User: My starting design is an 85-residue minibinder against the regulatory protein RecX from Parabacteroides. How does it sit on the target?

Target: MKQISESEMLHRAAAYCSTSERCIQDVEKKIKAAGLAGEESDRIVSRLLQERFIDESRFARYFVNDKLRFNKWGRVKINYEMQRKGIPSSIRSEALEGIDEQEYRSILLSLLKSKKKATRGKDDREVYAKLLRFAAGRGFETRETSRCLKQLFNGNDYEDDFE

Starting binder: SDEEEKEAFFAIKKRLESVKPNSQAALDAGDIVLRLLEMYLRDGVGNLEYLKELFEIVKEKTSDRSKMPESTKERIKRVEELLNQ

Co-folded model of the target and the binder:
Amino acid sequence: MKQISESEMLHRAAAYCSTSERCIQDVEKKIKAAGLAGEESDRIVSRLLQERFIDESRFARYFVNDKLRFNKWGRVKINYEMQRKGIPSSIRSEALEGIDEQEYRSILLSLLKSKKKATRGKDDREVYAKLLRFAAGRGFETRETSRCLKQLFNGNDYEDDFE
Amino acid sequence: SDEEEKEAFFAIKKRLESVKPNSQAALDAGDIVLRLLEMYLRDGVGNLEYLKELFEIVKEKTSDRSKMPESTKERIKRVEELLNQ
């Protein structure tokens, strides 16, 4: 039985790239799942790059914004996941540098405020440590988390509903 | 497969219908459809009726040509000429 032709797979892959931003690795997996590999896969990817269906810088910027805004991941986790997708270090750095710092801190502070309400501990030191671990698990830098927590524990916030 | 192509068509159509007219999002979505049309016209593979439908939506969503790059205007003109042959 004939498998899909290289030309047919090129069109299918172009459509796949057209529904969302895709990195090279995503497209390679799609091509392999359709039964193509080796030189056929390399030619398809080369055409998709040439014709701008794939652009890993564009993908990285999309990925950073999506994971920060909708998954509430910090830079450390976002960078790790892009690395797993084969995105080069220079592209990852550029995309992460594009994050609006005020937005980043606002998201982190909101997460910590919410988590603090749901976190139990025998004293502030224990709660502080739990919140540090929580934020680290979501990929937020310790320095950024500490800055936000100092605000929360020094009474520089306006949250007072649970007292 | 025909199912995968139909799903991609509907996803692209939904994106086009959801964007604000003459916005950057409309231009970005339009560029995607133009690339698919250009590939079809070059290689002859794909569903022309789906692509024509998407192209009409692109023209509606990007009707303000003053907000469009010159290269995009040229691409639309070329695609229109080739589709009318």
């Amino acid at each position: 039985m004939k498998q899909i032709s290289e030309s047919e797979m090129l069109h299918r892959a172009a459509a796949y790239c057209s529904t969302s931003e895709r990195c090279i690795q995503d497209v390679e997996k799609k091509i392999k799942a359709a039964g193509l590999a080796g030189e056929e896969s390399d030619r398809i990817v080369s055409r998709l790059l040439q014709e701008r269906f794939i652009d890993e810088s564009r993908f990285a910027r999309y990925f950073v914004n999506d994971k920060l805004r909708f998954n509430k991941w910090g830079r450390v986790k976002i960078n790790y996941e892009m690395q797993r997708k084969g995105i080069p270090s220079s592209i990852r750095s550029e995309a992460l540098e594009g994050i609006d710092e005020q937005e980043y801190r606002s998201i982190l502070l909101s997460l910590l405020k919410s988590k603090k309400k749901a976190t139990r501990g025998k004293d502030d030191r224990e709660v502080y440590a739990k919140l540090l671990r929580f934020a680290a698990g979501r990929g937020f830098e310790t320095r950024e988390t500490s800055r936000c927590l100092k605000q929360l524990f020094n009474g520089n916030d306006y949250e007072d509903d649970f007292e | 497969s025909d199912e995968e192509e139909k799903e991609a068509f509907f996803a692209i159509k939904k994106r086009l219908e959801s964007v604000k007219p003459n916005s950057q999002a409309a231009l970005d979505a339009g560029d995607i459809v133009l690339r698919l049309l250009e590939m079809y016209l070059r290689d002859g593979v794909g569903n022309l009726e789906y692509l024509k439908e998407l192209f009409e939506i692109v023209k509606e969503k990007t009707s303000d040509r003053s907000k469009m790059p010159e290269s995009t205007k040229e691409r639309i003109k070329r695609v229109e000429e080739l589709l009318n042959q």

Advisor: Its second helix lays Leu36 and Met39 against the target's Ala14 and Phe53, with Arg35, Arg42 and Asp43 meeting charged target residues nearby. Its first helix reaches the target's Arg12, Ser18 and Thr19, and its loop residue Val45 rests on the target's His11. All structures and binding outcomes here come from computation, not measurement. Each round edits the incumbent, the best design so far.

User: The binder's Ser71, in helix 4, makes no lasting contact with the target. What would you expect from S71E?

Advisor: Expect roughly unchanged binding. Glu71 also stays off the target, which probably explains the result, although the binder's Ala8 now meets the target's Ala15. The starting design remains the incumbent.

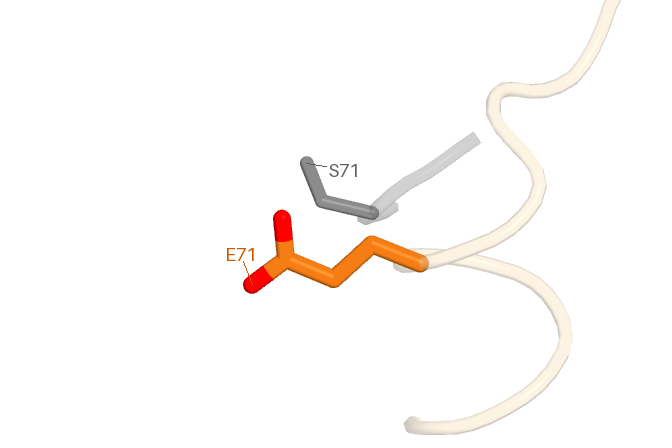
S71E, with the old side chain gray and the new one orange; target residues, otherwise blue, are too distant to appear. These views use one predicted model apiece and draw its polar contacts as dashes; the text follows the consensus of the predictions, so the two can differ.

User: The binder's Ala11, in helix 1, rests on the target's Thr19. Assume A11H is introduced. Is binding predicted to drop?

Advisor: No, it's predicted to stay level. His11 also leans on Thr19, and its ring finds no additional partner. The edit is not kept.

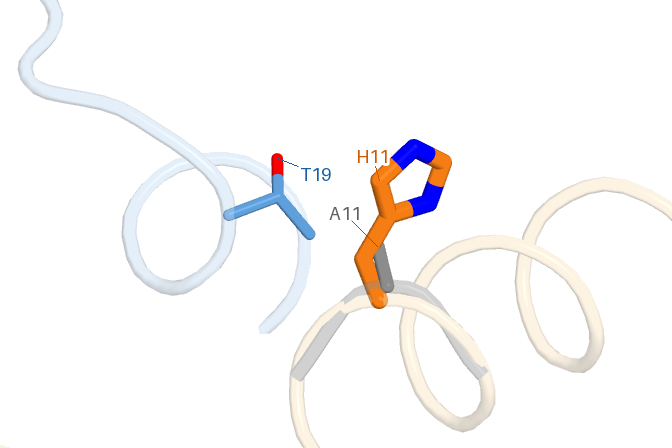
A11H beside the target's Thr19.

User: Arg15, in the same binder helix, has no steady partner on the target. Is the R15I variant going to bind worse?

Advisor: Yes, far worse, by prediction. It has no reliable bound arrangement and is dropped. The starting contacts don't explain a loss this large.

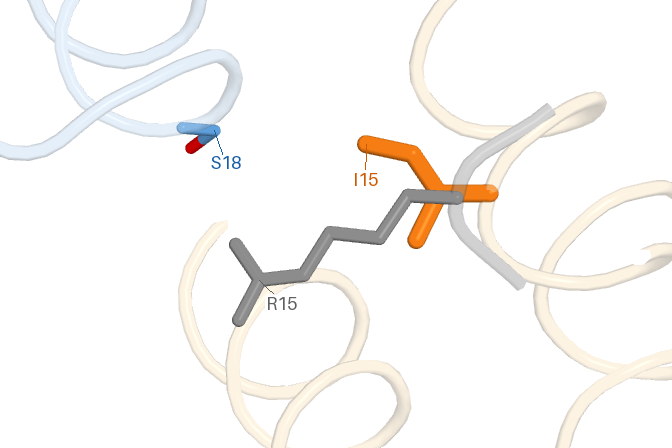
R15I near the target's Ser18.

User: The binder's Met39 lies against the target's Leu10, Ala14 and Phe53. Characterise the outcome of M39A.

Advisor: Predicted binding is severely impaired, and the binder cannot be placed with confidence. Alanine is probably too short to cover that hydrophobic patch. Met39 stays.

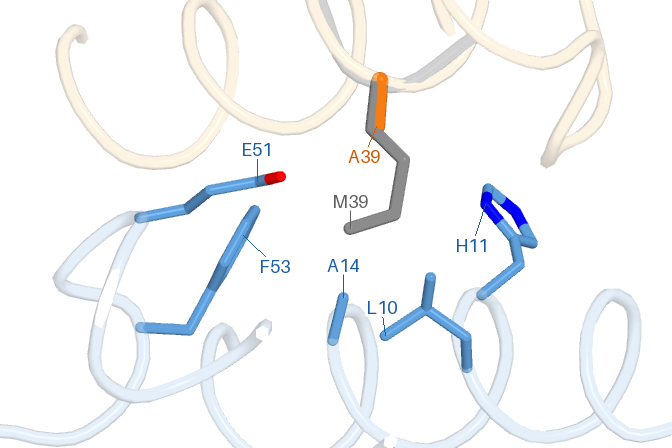
M39A laid onto the incumbent's pose, with the target's Leu10, Ala14 and Phe53.

User: The binder's Leu36 touches the target's Ala14 and Phe53. In the binder's loop, Val45 meets the target's Glu8 and His11, and Gly46 grazes that histidine. What would you expect from L36I/V45N/G46L?

Advisor: Expect much weaker binding, with no convincing complex. Isoleucine may fit differently, asparagine is more polar than valine, and the loop may need glycine's flexibility. These possibilities can't be separated, and all three edits are discarded.

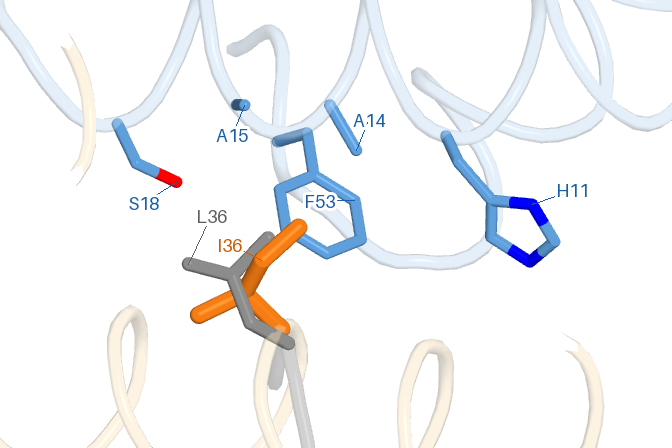
L36I among the target's Ala14, Ala15, Ser18 and Phe53.

User: The binder's Glu4, in helix 1, forms a salt bridge with the target's Arg12. With E4D, is binding predicted to drop?

Advisor: No, it's predicted to hold about level. The shorter Asp4 touches Arg12 without the salt bridge, while the binder's Glu5 hydrogen-bonds to the target's His11 and the binder's Ala8 meets the target's Ala15. Those gains may compensate, or the bridge may matter little. Glu4 stays.

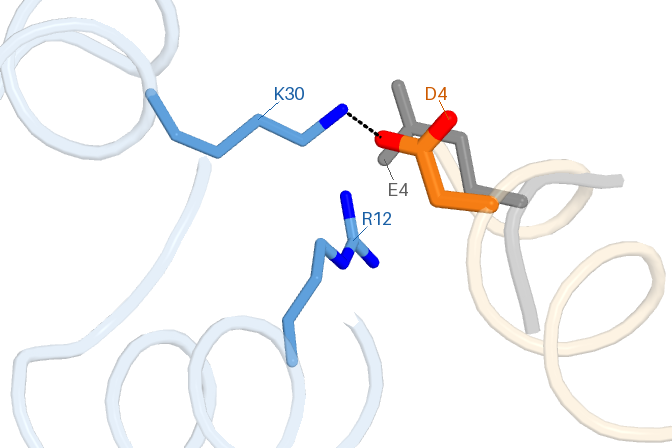
E4D with the target's Arg12 and Lys30.

User: On the binder, Ser1 brushes the target's Arg12, Met39 covers the hydrophobic patch, and Arg42 pairs with the target's Glu51 near its Arg47. Is S1D/M39K/R42K going to bind worse?

Advisor: Yes, the prediction is far worse, with no dependable placement. Burying lysine's charge in the patch is a plausible cause, though the other edits may contribute. None is kept.

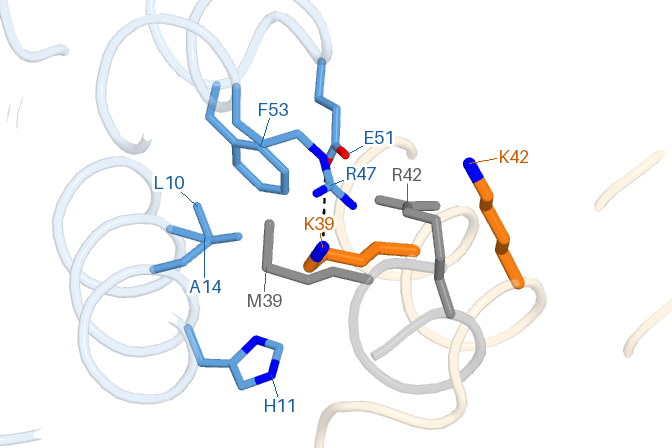
M39K and R42K with the target's Leu10, Arg47, Glu51 and Phe53.

User: The binder's Glu5 skims the target's His11, while its Leu36 and Met39 share the target's Ala14 and Phe53. Characterise E5I/L36K/M39F.

Advisor: Impaired binding is predicted, and the binder shifts. Its Ile5 has no steady contact, Lys36 retains only the target's Phe53, and Phe39 spreads across the patch to the target's His11, Arg47 and Glu51. The binder's Ile32 moves from the target's Ser18 to Arg58, and its Arg35 leaves Phe53. The bulky ring or the new charge may disturb the fit, so broader contact at one position need not help. The incumbent stands.

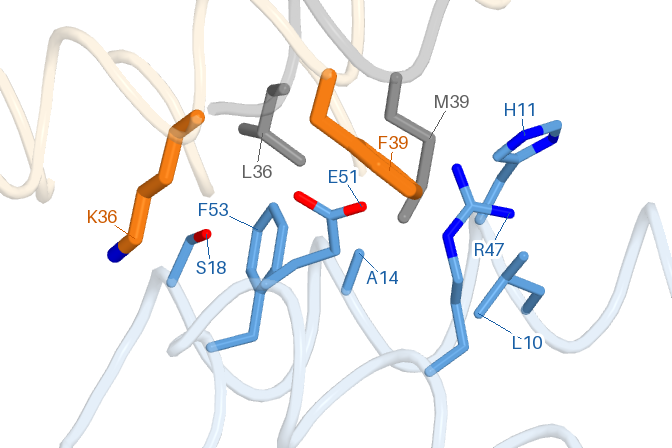
M39F and L36K with the target's Leu10, His11, Ala14 and Phe53.

User: Again on the binder, Ser1 grazes the target's Arg12, Ala11 touches the target's Thr19, and Met39 fills the patch. What would you expect from S1Q/A11H/M39D?

Advisor: Expect much weaker binding, with no trustworthy bound structure. A11H alone is about neutral, so suspicion falls mainly on Asp39, a short, charged residue facing a nonpolar surface, although it isn't isolated here. The edits are dropped.

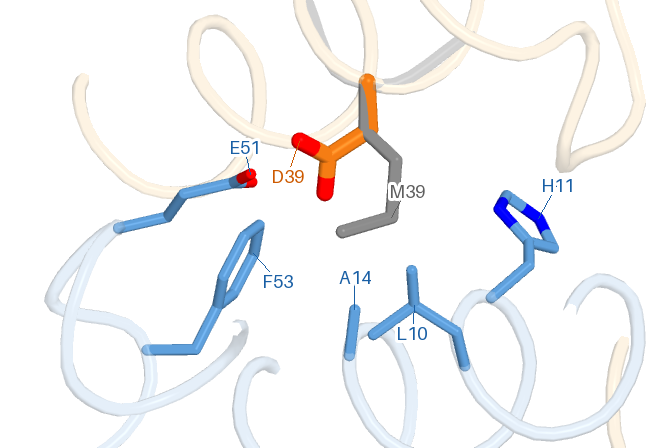
M39D laid onto the incumbent's pose, facing the target's Leu10, Ala14 and Phe53.

User: The binder's Arg35 hydrogen-bonds to the backbone of the target's Arg52 and lies against that residue and Phe53. The binder's Glu5 and Ala11 sit by the target's His11 and Thr19. Assume E5L/A11Q/R35E is introduced. Is binding predicted to drop?

Advisor: Yes, it's predicted to drop sharply, and no clear docking emerges. Glutamate cannot donate arginine's hydrogen bond and offers less length for packing, which may matter, but the helix 1 edits could share the blame. Nothing carries forward.

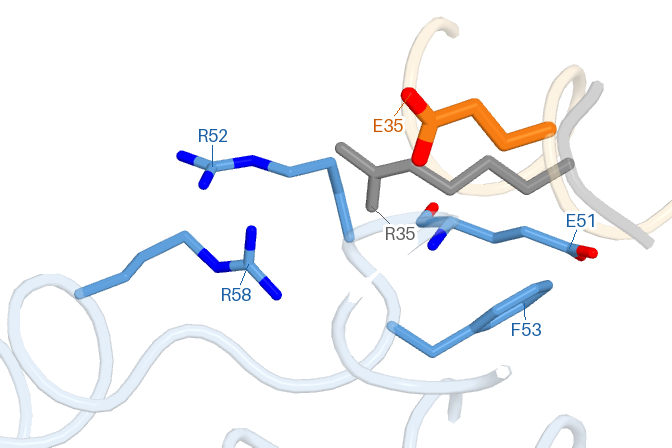
R35E laid onto the incumbent's pose, with the target's Glu51, Arg52, Phe53 and Arg58.

User: The binder's Arg35 and Met39 both touch the target's Phe53, and its Gly46 just reaches the target's His11. Is R35D/M39H/G46T going to bind worse?

Advisor: Yes, far worse in the prediction, without a settled placement. Putting shorter, polar side chains at both 35 and 39 probably undermines packing around Phe53, and threonine might strain the loop. The starting design is still the incumbent.

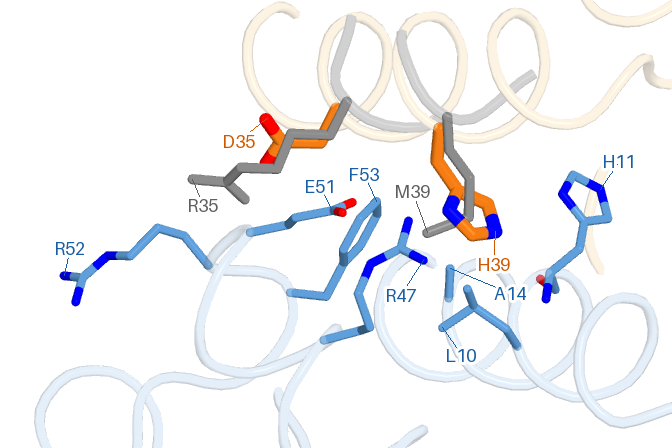
M39H and R35D laid onto the incumbent's pose, with the target's Leu10, Ala14, Arg52 and Phe53.

User: Return to the binder's Ala11, resting on the target's Thr19. Characterise A11G.

Advisor: Greatly improved binding is predicted, and this becomes the incumbent. Gly11 hardly touches Thr19, but the binder's Ile12 now does. The binder's Arg15 also hydrogen-bonds to the backbone of the target's Ser18 and lies against its Ser20. Glycine usually costs helix stability, yet removing the methyl group may let helix 1 settle closer. That apparently outweighs losing two binder-to-target links: the Asp43 salt bridge to Arg47 and the Val45 backbone hydrogen bond to His11.

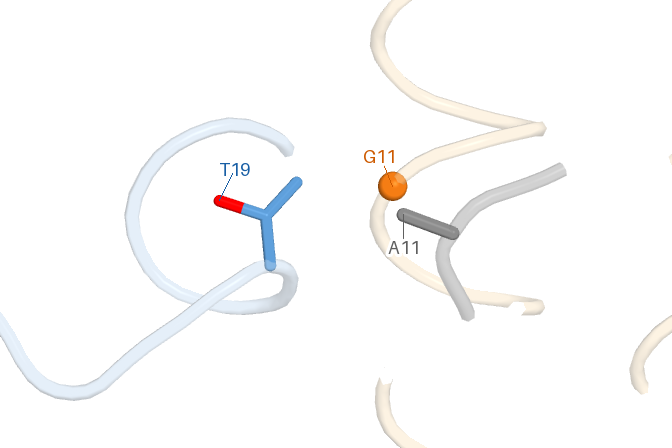
A11G beside the target's Thr19.

User: In this incumbent, Arg15 runs along the target's Ser18, Thr19 and Ser20 and forms a salt bridge with its Glu21. What would you expect from R15E?

Advisor: Expect much weaker binding, with no reliable complex. The reversed charge probably repels Glu21, and glutamate cannot supply the hydrogen bond to the target's backbone. Arg15 stays.

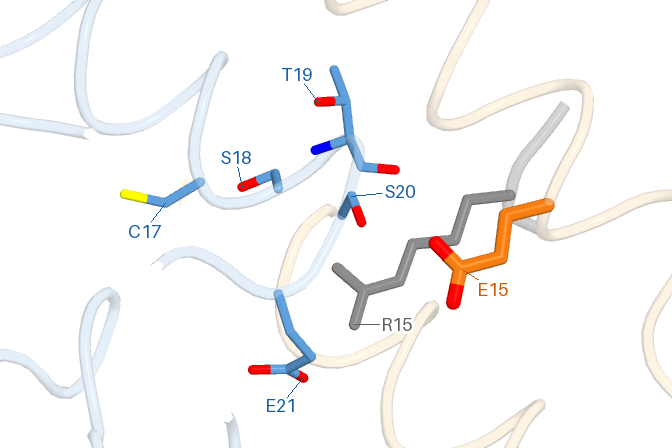
R15E laid onto the incumbent's pose, with the target's Cys17 through Glu21.

User: The binder's Arg42 now sits near the target's Arg47, another positive charge. With R42K, is binding predicted to drop?

Advisor: Yes, it's predicted to drop, so the edit is rejected. Lys42 faces the same like charge. The binder's Asp43 regains its salt bridge, but its Arg15 loses the target's Ser20, its Leu36 loses the target's Ala15, and its Tyr40 loses a hydrogen bond to the target's His11. A conservative swap seems to cost contacts well beyond its own position.

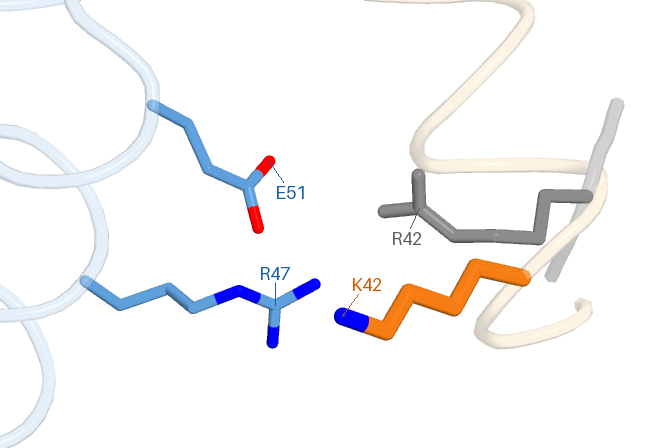
R42K with the target's Arg47 and Glu51.

User: And if that same binder arginine, beside the target's Arg47, takes the opposite charge? Is R42E going to bind worse?

Advisor: Yes, predicted binding is far worse, even though Glu42 forms a salt bridge with Arg47. The binder's Arg15, Leu36 and Tyr40 lose the same contacts as with lysine, while its Arg35 and Val45 gain contacts with the target's Arg52 and Ser7. The wider fit may suffer, but the contacts don't explain why this loss is larger. Arg42 stays.

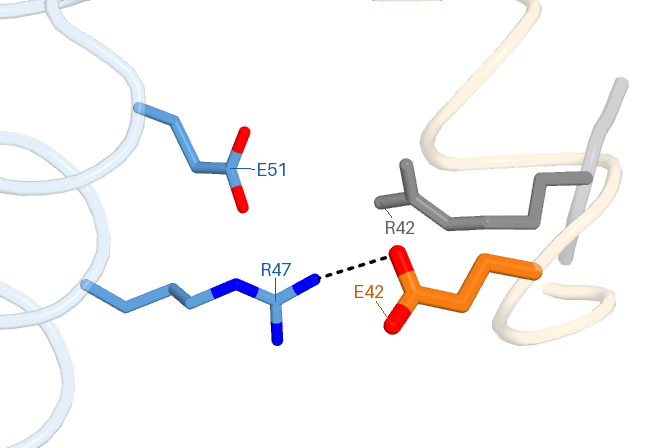
R42E with the target's Arg47 and Glu51.

User: The binder's Tyr40 lies on the target's His11 and hydrogen-bonds to its backbone. The binder's Arg15 still spans the target's Ser18 to Glu21, and its Arg42 neighbours the target's Arg47. Characterise R15L/Y40F/R42K.

Advisor: Predicted binding is essentially unchanged. Leu15 only brushes the target's Ser18 and Thr19, Phe40 stays against His11 without the hydrogen bond, and Lys42 has no lasting partner. Since R42K alone is unfavourable, the effects apparently depend on context, and the contacts don't show what compensates. The A11G design remains the incumbent.

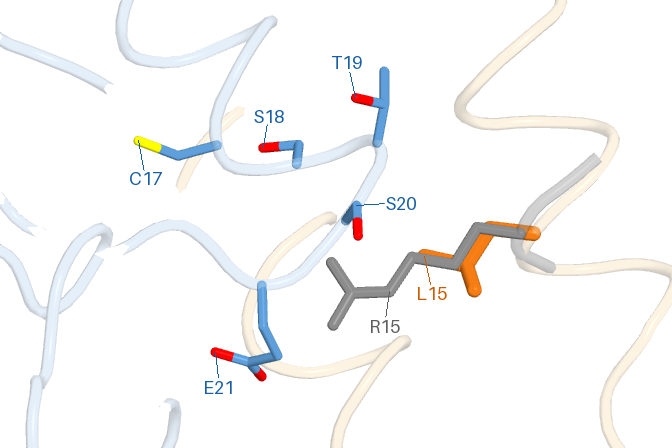
R15L with the target's Cys17 through Glu21.

User: The binder's Leu36 touches the target's Ala14, Ala15 and Phe53, its Arg42 is near the target's Arg47, and its Ser71 is off the interface. What would you expect from L36F/R42M/S71E?

Advisor: Expect stronger binding, and all three edits join the incumbent. Phe36 lies against the target's Ala15, Ser18 and Phe53, while Met42 and Glu71 make no steady contact. The binder's Ile32 gains the target's Arg58, and its Arg35 no longer holds its charge close to the target's Arg52. Aromatic packing and reduced repulsion could both help, but neither is isolated. S71E, about neutral alone in the starting design, probably adds little.

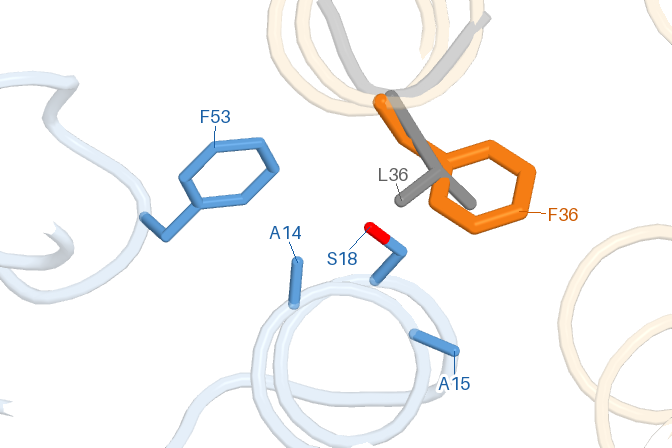
L36F among the target's Ala14, Ala15, Ser18 and Phe53.

User: Which design comes out best overall?

Advisor: The one carrying A11G/L36F/R42M/S71E. It is predicted to bind far better than the start, with a confidently modelled interface.

Final binder: SDEEEKEAFFGIKKRLESVKPNSQAALDAGDIVLRFLEMYLMDGVGNLEYLKELFEIVKEKTSDRSKMPEETKERIKRVEELLNQ

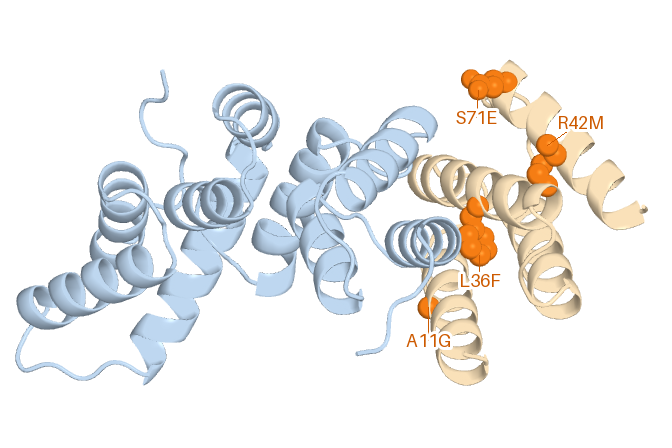
The final complex, with the target pale blue, the binder pale orange and side chains that differ from the start as orange spheres.

User: What does this target want from a binder?

Advisor: The predictions favor hydrophobic cover for the target's Leu10, Ala14, Ala15 and Phe53, supplied by methionine at binder position 39 and leucine or, as in the best design, phenylalanine at 36. Every variant replacing Met39 fares worse, though only alanine is tried alone. Around that core, the binder's Ile32 meets the target's Ser18 and Arg58, its Arg35 lies on the target's Arg52 and Phe53, and its Tyr40, Asp43 and Val45 gather at the target's His11.

On binder helix 1, they favor glycine at 11, with Ile12 and Arg15 against the target's stretch from Ser18 to Glu21. Leucine at 15 is tolerated in one combination, whereas isoleucine and glutamate each fare badly. At binder position 42, the best design has uncharged methionine, and neither lysine nor glutamate is favored alone, even with a new salt bridge. Less certainly, because these edits come in groups, the predictions argue against acidic residues at binder position 35 and charged ones at 36 or 39.